# Substitutions in a nanobody against a C-type lectin domain-containing protein

The target is a C-type lectin domain-containing protein from Percomorphaceae.

Target sequence: MKTLTVTALLCAIMALTGAAERHLVKRSLLEMTWGKAEKNCLSLGGHLASVHSVLEYHDIQKAIISSSFHHPTTWIGGSDAQEEKQWFWSDGTRFDYTNWANGEPNSLAGHQHCIQMNFGDAKAWDDGNCLNKRPSICAQ

Starting nanobody, numbered sequentially along the chain: QVQLQESGGGLVQAGGSLRLSCAASGSLSNVNLAGWYRQAPGKQREFVAISENGETIYAGSVKGRFTISRDNAKNTVYLQMNSLEPEDTAVYYCNVGVGFDSYWGQGTQVTVSA

Backbone model:
Amino acid sequence: MKTLTVTALLCAIMALTGAAERHLVKRSLLEMTWGKAEKNCLSLGGHLASVHSVLEYHDIQKAIISSSFHHPTTWIGGSDAQEEKQWFWSDGTRFDYTNWANGEPNSLAGHQHCIQMNFGDAKAWDDGNCLNKRPSICAQ
Amino acid sequence: QVQLQESGGGLVQAGGSLRLSCAASGSLSNVNLAGWYRQAPGKQREFVAISENGETIYAGSVKGRFTISRDNAKNTVYLQMNSLEPEDTAVYYCNVGVGFDSYWGQGTQVTVSA
Repeated sequence: MKTLTVTALLCAIMALTGAAERHLVKRSLLEMTWGKAEKNCLSLGGHLASVHSVLEYHDIQKAIISSSFHHPTTWIGGSDAQEEKQWFWSDGTRFDYTNWANGEPNSLAGHQHCIQMNFGDAKAWDDGNCLNKRPSICAQ
Repeated sequence: QVQLQESGGGLVQAGGSLRLSCAASGSLSNVNLAGWYRQAPGKQREFVAISENGETIYAGSVKGRFTISRDNAKNTVYLQMNSLEPEDTAVYYCNVGVGFDSYWGQGTQVTVSA
């Protein structure tokens, strides 16, 4: 009798039964404007990711790096487009954590209203033009 | 639930071609992402080709040589691999996404000899 390891048996059972891997965050590699990225996340049943702690930020970074060795500048759900300096997460959660890069947000001429992560050497946050096309992170 | 079964792998000489198939047990109409990943021995799994929202994205090492496609009537995702190189040797995995759910096949071995 051939004996499979417990790990190999579990993997085979998942493939045979069609069981899903459920993820809390999901990266989109397609470059989209911030607004289109949010609509894409909504179509998946989530929002652009909010960030509320350093641990949560590291989990998002792990999701970005898992399929490539790059840290691309990436949309997350923060915006102050309704009122300058009044930051909101698109998922409606409290804006209670920041990871701004040095000198950010600078809101160049009042036209940079969306948060992109992985900015600069520190891979922190910058406010960017919401019409720029970036990959994005969705969260549920 | 979606069950995926890859086929079409095998041994091929450098410069040759293979077409991988990934047959799904159900309709692909609600699949927002389909893709191929590969894992060589001792290396991390890496993306090869992804089709998302009607757009395709390729890893730099395969761009111009590999083509992802799908046939919804047959519930099948394909990877056409041309101009194969020994560095393409790996187990190739099919992946589909429905919302935040991800489904994987068991993989098919591709071996490219010099």

All structures and effects described here come from computation, and none is measured experimentally.

## Round 1: Ser50, Thr55 and Val100

The binder receives serine in place of Ile50, threonine in place of Glu55 and valine in place of Phe100, and computed binding drops sharply. In the starting template, Phe100 of CDR3 nestles among target Val25, Lys26, Leu44, Gly46 and Cys138 to Gln140. In CDR2, Ile50 grazes target Leu29 and Glu55 rests on Leu30. Valine may be too small to replace the ring, but the variant has no reliable pose to confirm this.

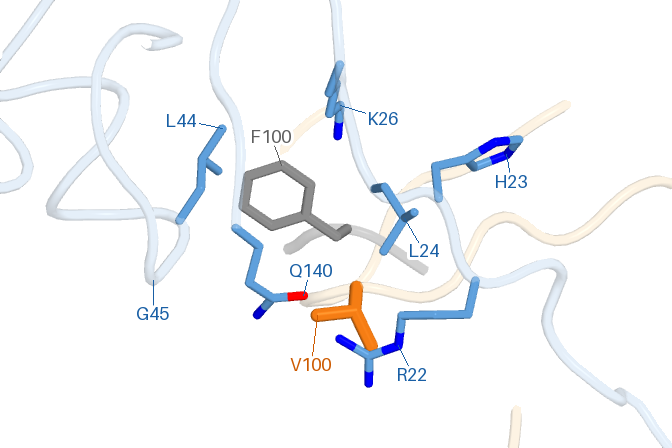
Valine (orange) in place of Phe100 (gray), overlaid on the template pose, with target residues (blue) including Lys26, Leu44 and Gln140. Each close-up shows one of several predicted models, with close polar atoms joined by dashes; a bond that most other predictions lack is treated as absent in the text.

## Round 2: Asp32

Aspartate in place of Asn32, in CDR1, leaves computed binding about level. Packing against target Leu44 gives way to a salt bridge with Lys26. The pose shifts, costing binder Asp101 its salt bridge to target Arg22 and binder Phe100 its backbone hydrogen bond to target His23, which may cancel the gain.

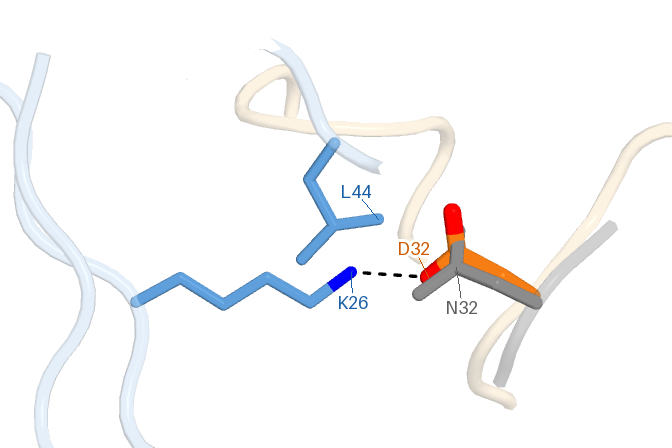
Aspartate in place of Asn32, with target Lys26 and Leu44.

## Round 3: Met50 and Asp103

Methionine in place of Ile50 together with aspartate in place of Tyr103 is expected to hurt. The CDR3 tyrosine lies along target Gly18, Ala19 and Ala20, an uncharged stretch that may suit a ring better than a carboxylate. The new contacts cannot be modelled with confidence.

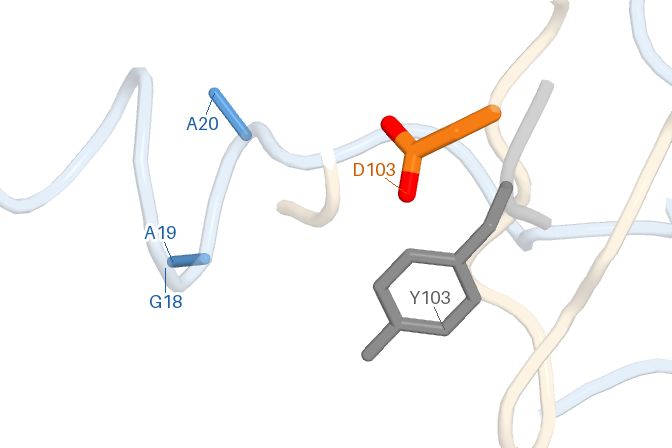
Aspartate in place of Tyr103, with target Gly18, Ala19 and Ala20.

## Round 4: Met50

Alone, methionine in place of Ile50 makes little difference to computed binding. The flexible side chain and framework Phe47 both settle against target Leu29, while binder Glu52 and Asn53 lose packing on target Ser28 and Leu30, respectively. This points to Asp103 as the liability in round 3.

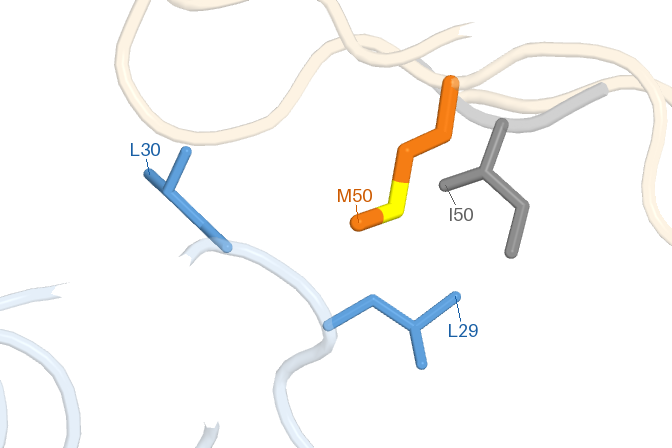
Methionine in place of Ile50, with target Leu29 and Leu30.

## Round 5: Thr32, Met57 and Phe103

With threonine in place of Asn32, methionine in place of Ile57 and phenylalanine in place of Tyr103, the nanobody is expected to be a weaker binder. The original residues touch separate target patches: Leu44, the Leu29–Leu30 loop and Gly18 to Ala20. Without a dependable pose, the cause is unresolved.

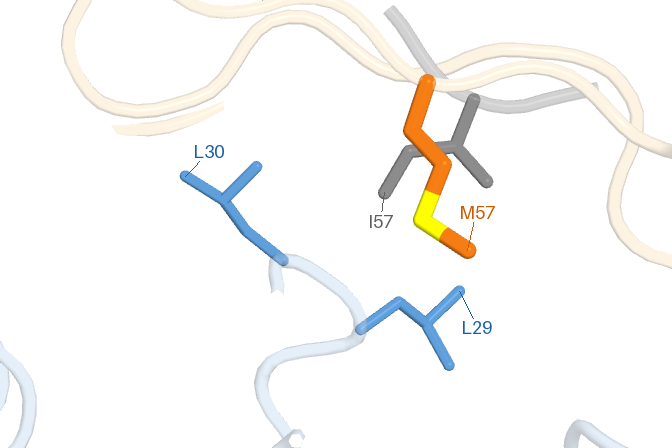
Methionine in place of Ile57, with target Leu29 and Leu30.

## Round 6: Tyr33, Trp57 and Thr100

Tyrosine in place of Leu33, tryptophan in place of Ile57 and threonine in place of Phe100 send computed binding far down. Binder Leu33 has no stable contact to lose, but tryptophan may crowd target Leu29 and Leu30, and small, polar threonine probably cannot reproduce the ring's packing. No trustworthy pose emerges.

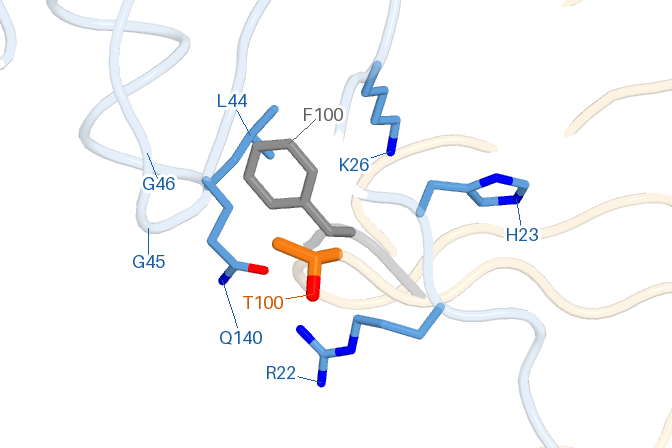
Threonine in place of Phe100, overlaid on the template pose near target Lys26, Leu44 and Gln140.

## Round 7: Asp32 and Asp102

Pairing aspartate in place of Asn32 with aspartate in place of Ser102 is expected to be neutral. The bridge to target Lys26 forms again as the pose shifts, while CDR3 loses its bonds to target Arg22 and His23. Binder position 102 also gives up its backbone hydrogen bond to target Glu21. The starting design remains the template.

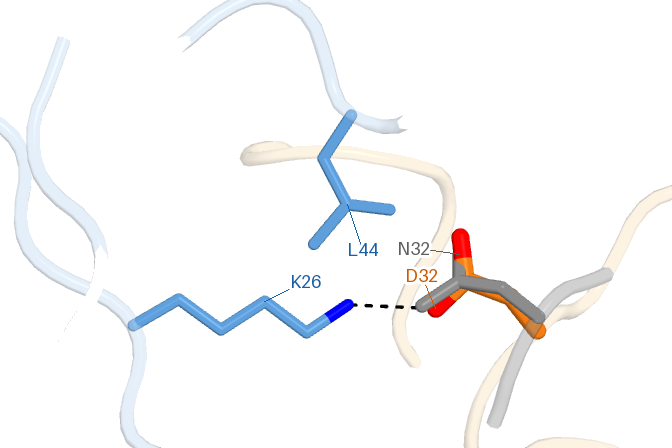
Aspartate in place of Asn32, beside target Lys26 and Leu44.

## Round 8: Gln33, Met50 and Met98

The binder takes glutamine in place of Leu33, methionine in place of Ile50 and methionine in place of Val98, and computed binding goes up. Unlike leucine, Gln33 lies against target Lys26 and hydrogen-bonds to the backbone of Arg27, a natural role for an amide beside a strand. Binder Met50 and Phe47 meet target Leu29, while Met98 in CDR3 only brushes target Lys26. Since Met50 alone is neutral, Gln33 is a plausible contributor, though it is not isolated. This variant becomes the template.

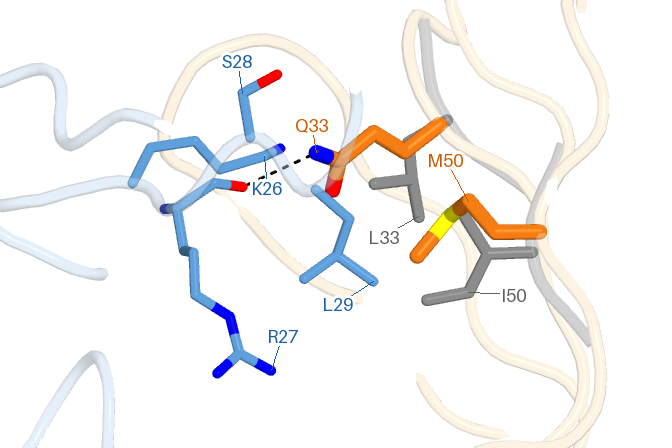
Glutamine in place of Leu33 and methionine in place of Ile50, with target Lys26 to Leu29.

## Round 9: Gly53, Asp99 and Asn100

Glycine in place of Asn53, aspartate in place of Gly99 and asparagine in place of Phe100 are expected to hurt badly. In the template, Asn53 hydrogen-bonds to target Asn40, and the Gly99 backbone to target Lys26. The variant cannot be placed reliably, but an amide seems a poor match for the ring's largely nonpolar site.

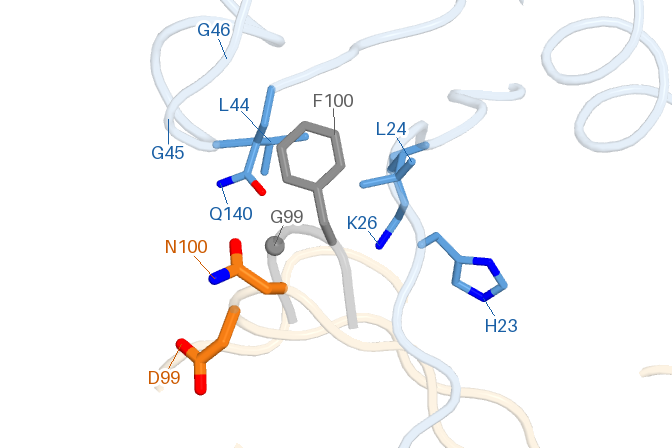
Asparagine in place of Phe100 and aspartate in place of Gly99, overlaid on the template pose near target Lys26, Leu44 and Gln140.

## Round 10: Asp32

Aspartate in place of Asn32 returns on the current template, and computed binding rises. It again trades target Leu44 for a salt bridge to Lys26. The shifted pose sheds hydrogen bonds to target His23, Leu30 and Asn40, while binder Asn53 regains packing on Leu30. The contrast with round 2 suggests that context matters, perhaps because neighbouring Gln33 now helps position the lysine. Asp32 is carried forward.

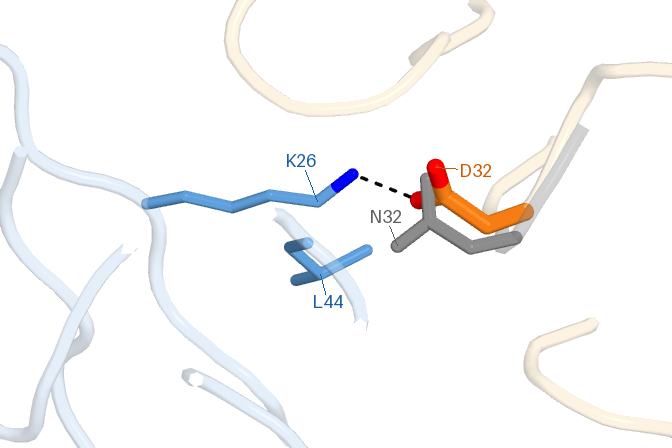
Aspartate in place of Asn32, near target Lys26 and Leu44.

## Round 11: Gln100

With glutamine in place of Phe100, the design is expected to be a much weaker binder. The template's ring contacts target Leu24 to Lys26, Leu44, Gly46 and Cys138 to Gln140, whereas the variant finds no convincing pose. This single substitution isolates position 100 and suggests that a flexible polar chain cannot replace a broad hydrophobic face.

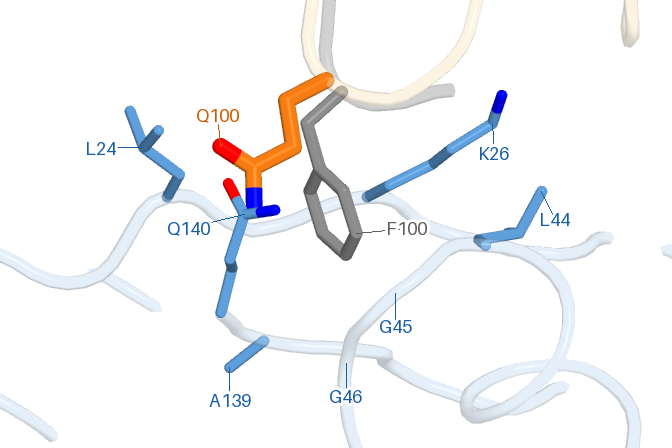
Glutamine in place of Phe100, overlaid on the template pose near target Leu24, Lys26, Leu44 and Gln140.

## Round 12: Gly30

Glycine in place of Asn30 leaves computed binding essentially unchanged. Neither CDR1 residue holds a lasting contact with the target. Binder Asn53 recovers its hydrogen bond to target Asn40, but the substitution is not kept.

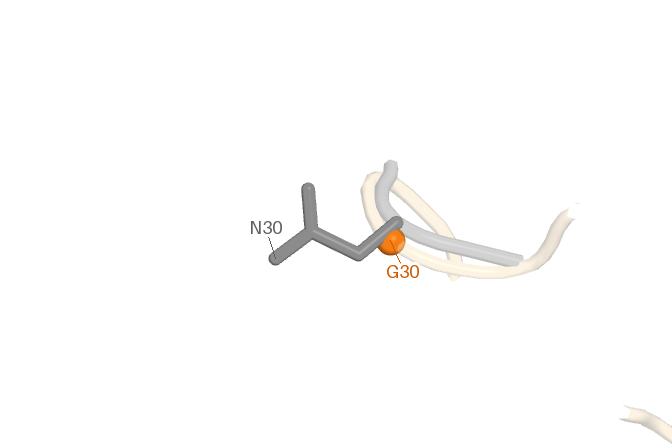
Glycine in place of Asn30, with no target residue close enough to draw.

## Round 13: Ser32, Pro53 and Ser97

With serine in place of Asp32, proline in place of Asn53 and serine in place of Gly97, computed binding falls steeply. Ser32 lacks the charge that pairs with target Lys26, a residue that binder Gly97 only skims. Proline may also distort CDR2 beside target Leu30, though the pose is too uncertain to tell.

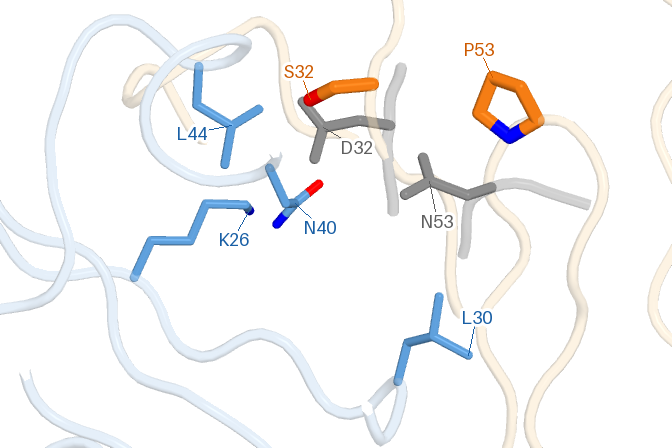
Serine in place of Asp32 and proline in place of Asn53, with target Lys26, Leu30, Asn40 and Leu44.

## Round 14: Ser32 and Asp53

Serine in place of Asp32 plus aspartate in place of Asn53 is expected to hurt greatly. In a shifted pose, Ser32 scarcely reaches target Lys26 and Leu44, while binder Asp53 still rests on target Leu30. Added contacts with target Ala20, His23 and Phe69 do not compensate. The missing salt bridge is a likely cause, although the new CDR2 charge may contribute.

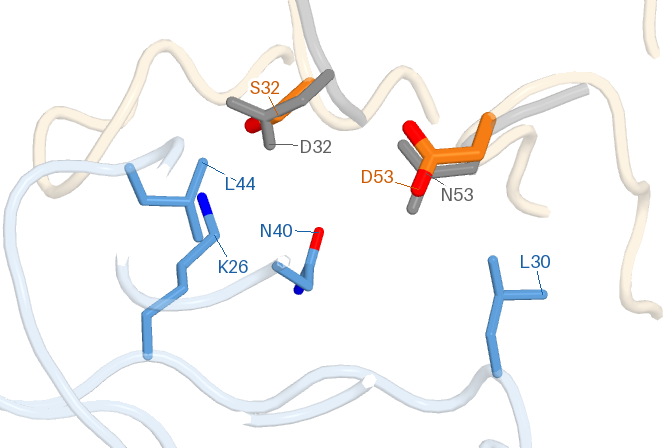
Serine in place of Asp32 and aspartate in place of Asn53, with the template overlaid on the new pose near target Lys26, Leu30, Asn40 and Leu44.

## Round 15: His32 and Gly33

Histidine in place of Asp32 and glycine in place of Gln33 bring computed binding down heavily. His32 hydrogen-bonds to the backbone of target Ser43 and leans on Leu44, while Gly33 makes no stable contact. The pose moves, and CDR2 loses contacts with target Ser28 and Leu29. The new interactions appear a poor exchange for CDR1's hold on target Lys26 and Arg27.

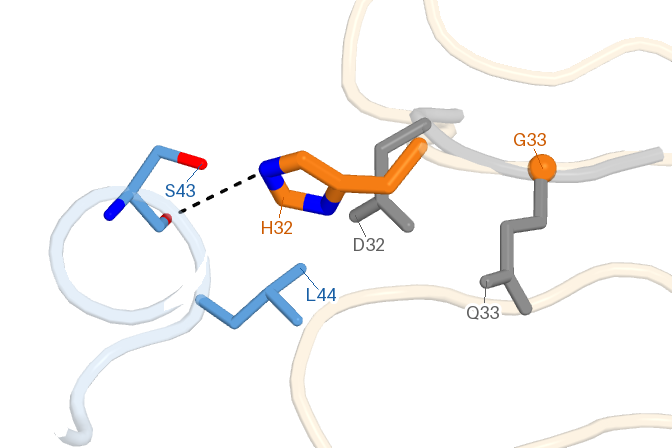
Histidine in place of Asp32 and glycine in place of Gln33, with the template overlaid on the new pose near target Ser43 and Leu44.

## Round 16: Thr57, Leu98 and Leu100

A variant with threonine in place of Ile57, leucine in place of Met98 and leucine in place of Phe100 is expected to be a far weaker binder. Leu100 retains only target Leu24, Cys138 and Gln140, suggesting that hydrophobicity without the ring's breadth is insufficient. However, binder Thr57 also loses target Leu30, so the cause may be shared. Position 98 stays in marginal contact with target Lys26.

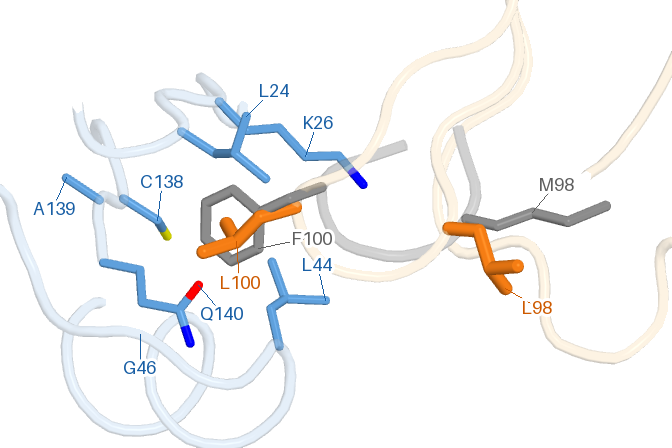
Leucine in place of both Phe100 and Met98, with target residues including Leu24, Lys26, Cys138 and Gln140.

## Round 17: Ala31 and Leu34

Alanine in place of Val31 with leucine in place of Ala34 is expected to help. Neither CDR1 position steadily touches the target, before or after. Binder Glu52 gains a hydrogen bond to the backbone of target Leu30, while binder Asn53 loses its packing there. The contacts do not clearly explain the gain, which may reflect loop shape. Both substitutions enter the template.

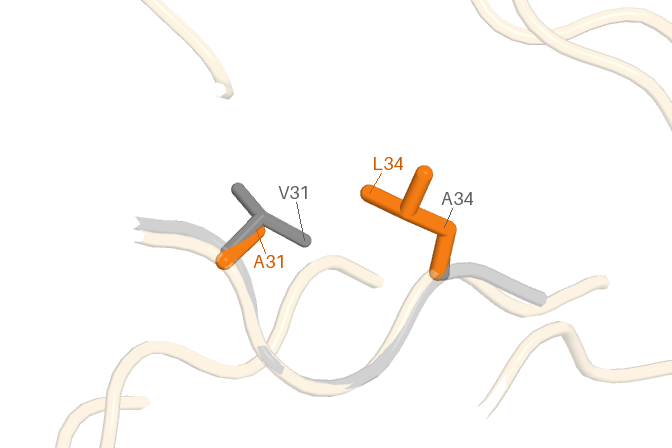
Alanine in place of Val31 and leucine in place of Ala34, with no target residue near enough to draw.

## Round 18: Gly53, Val57 and Met99

With glycine in place of Asn53, valine in place of Ile57 and methionine in place of Gly99, computed binding goes down. Met99 keeps the backbone bond to target Lys26 and adds packing on Leu44, and binder position 53 stays peripheral. Target Leu30, however, loses both its packing with binder position 57 and its hydrogen bond from Glu52, which may outweigh the addition.

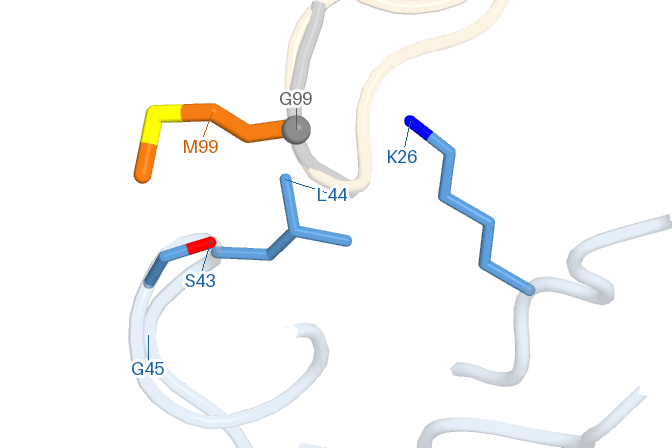
Methionine in place of Gly99, with target Lys26 and Ser43 to Gly45.

## The resulting design

The best design is the round 17 template, carrying Ala31, Asp32, Gln33, Leu34, Met50 and Met98. It is expected to be a much stronger binder than the start, and its interface is predicted with moderate confidence.

Final sequence: QVQLQESGGGLVQAGGSLRLSCAASGSLSNADQLGWYRQAPGKQREFVAMSENGETIYAGSVKGRFTISRDNAKNTVYLQMNSLEPEDTAVYYCNVGMGFDSYWGQGTQVTVSA

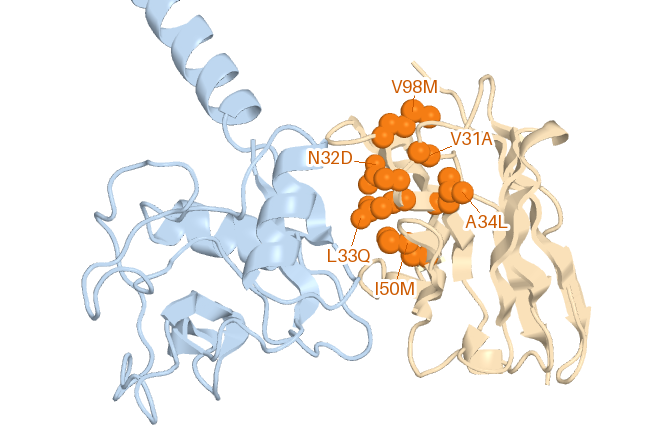
The final complex, with the target pale blue, the binder pale orange and side chains that differ from the start as orange spheres.

## What the predictions favor

The predictions favor a binder that grips the target from Leu24 to Leu30. In CDR3, they favor a broad aromatic side chain at position 100, where phenylalanine also reaches target Leu44 and Cys138 to Gln140, beside a backbone hydrogen bond from Gly99 to target Lys26. In CDR1, they favor a negative charge at position 32 for that same lysine, together with an amide at position 33 for the backbone of target Arg27. Binder Ala31 and Leu34 appear to help indirectly, as a pair.

Target Leu29 and Leu30 are covered by hydrophobic binder residues Phe47, Met50 and Ile57, along with Glu55, while binder Glu52 hydrogen-bonds to target Ser28 and the adjoining backbone.

The clearest thing to avoid is a smaller or polar residue at position 100, since every variant lacking the phenylalanine has far lower computed binding. The predictions also disfavor removing Asp32 once its salt bridge is established, or replacing Ile57 or Asn53, though those changes occur only alongside other substitutions.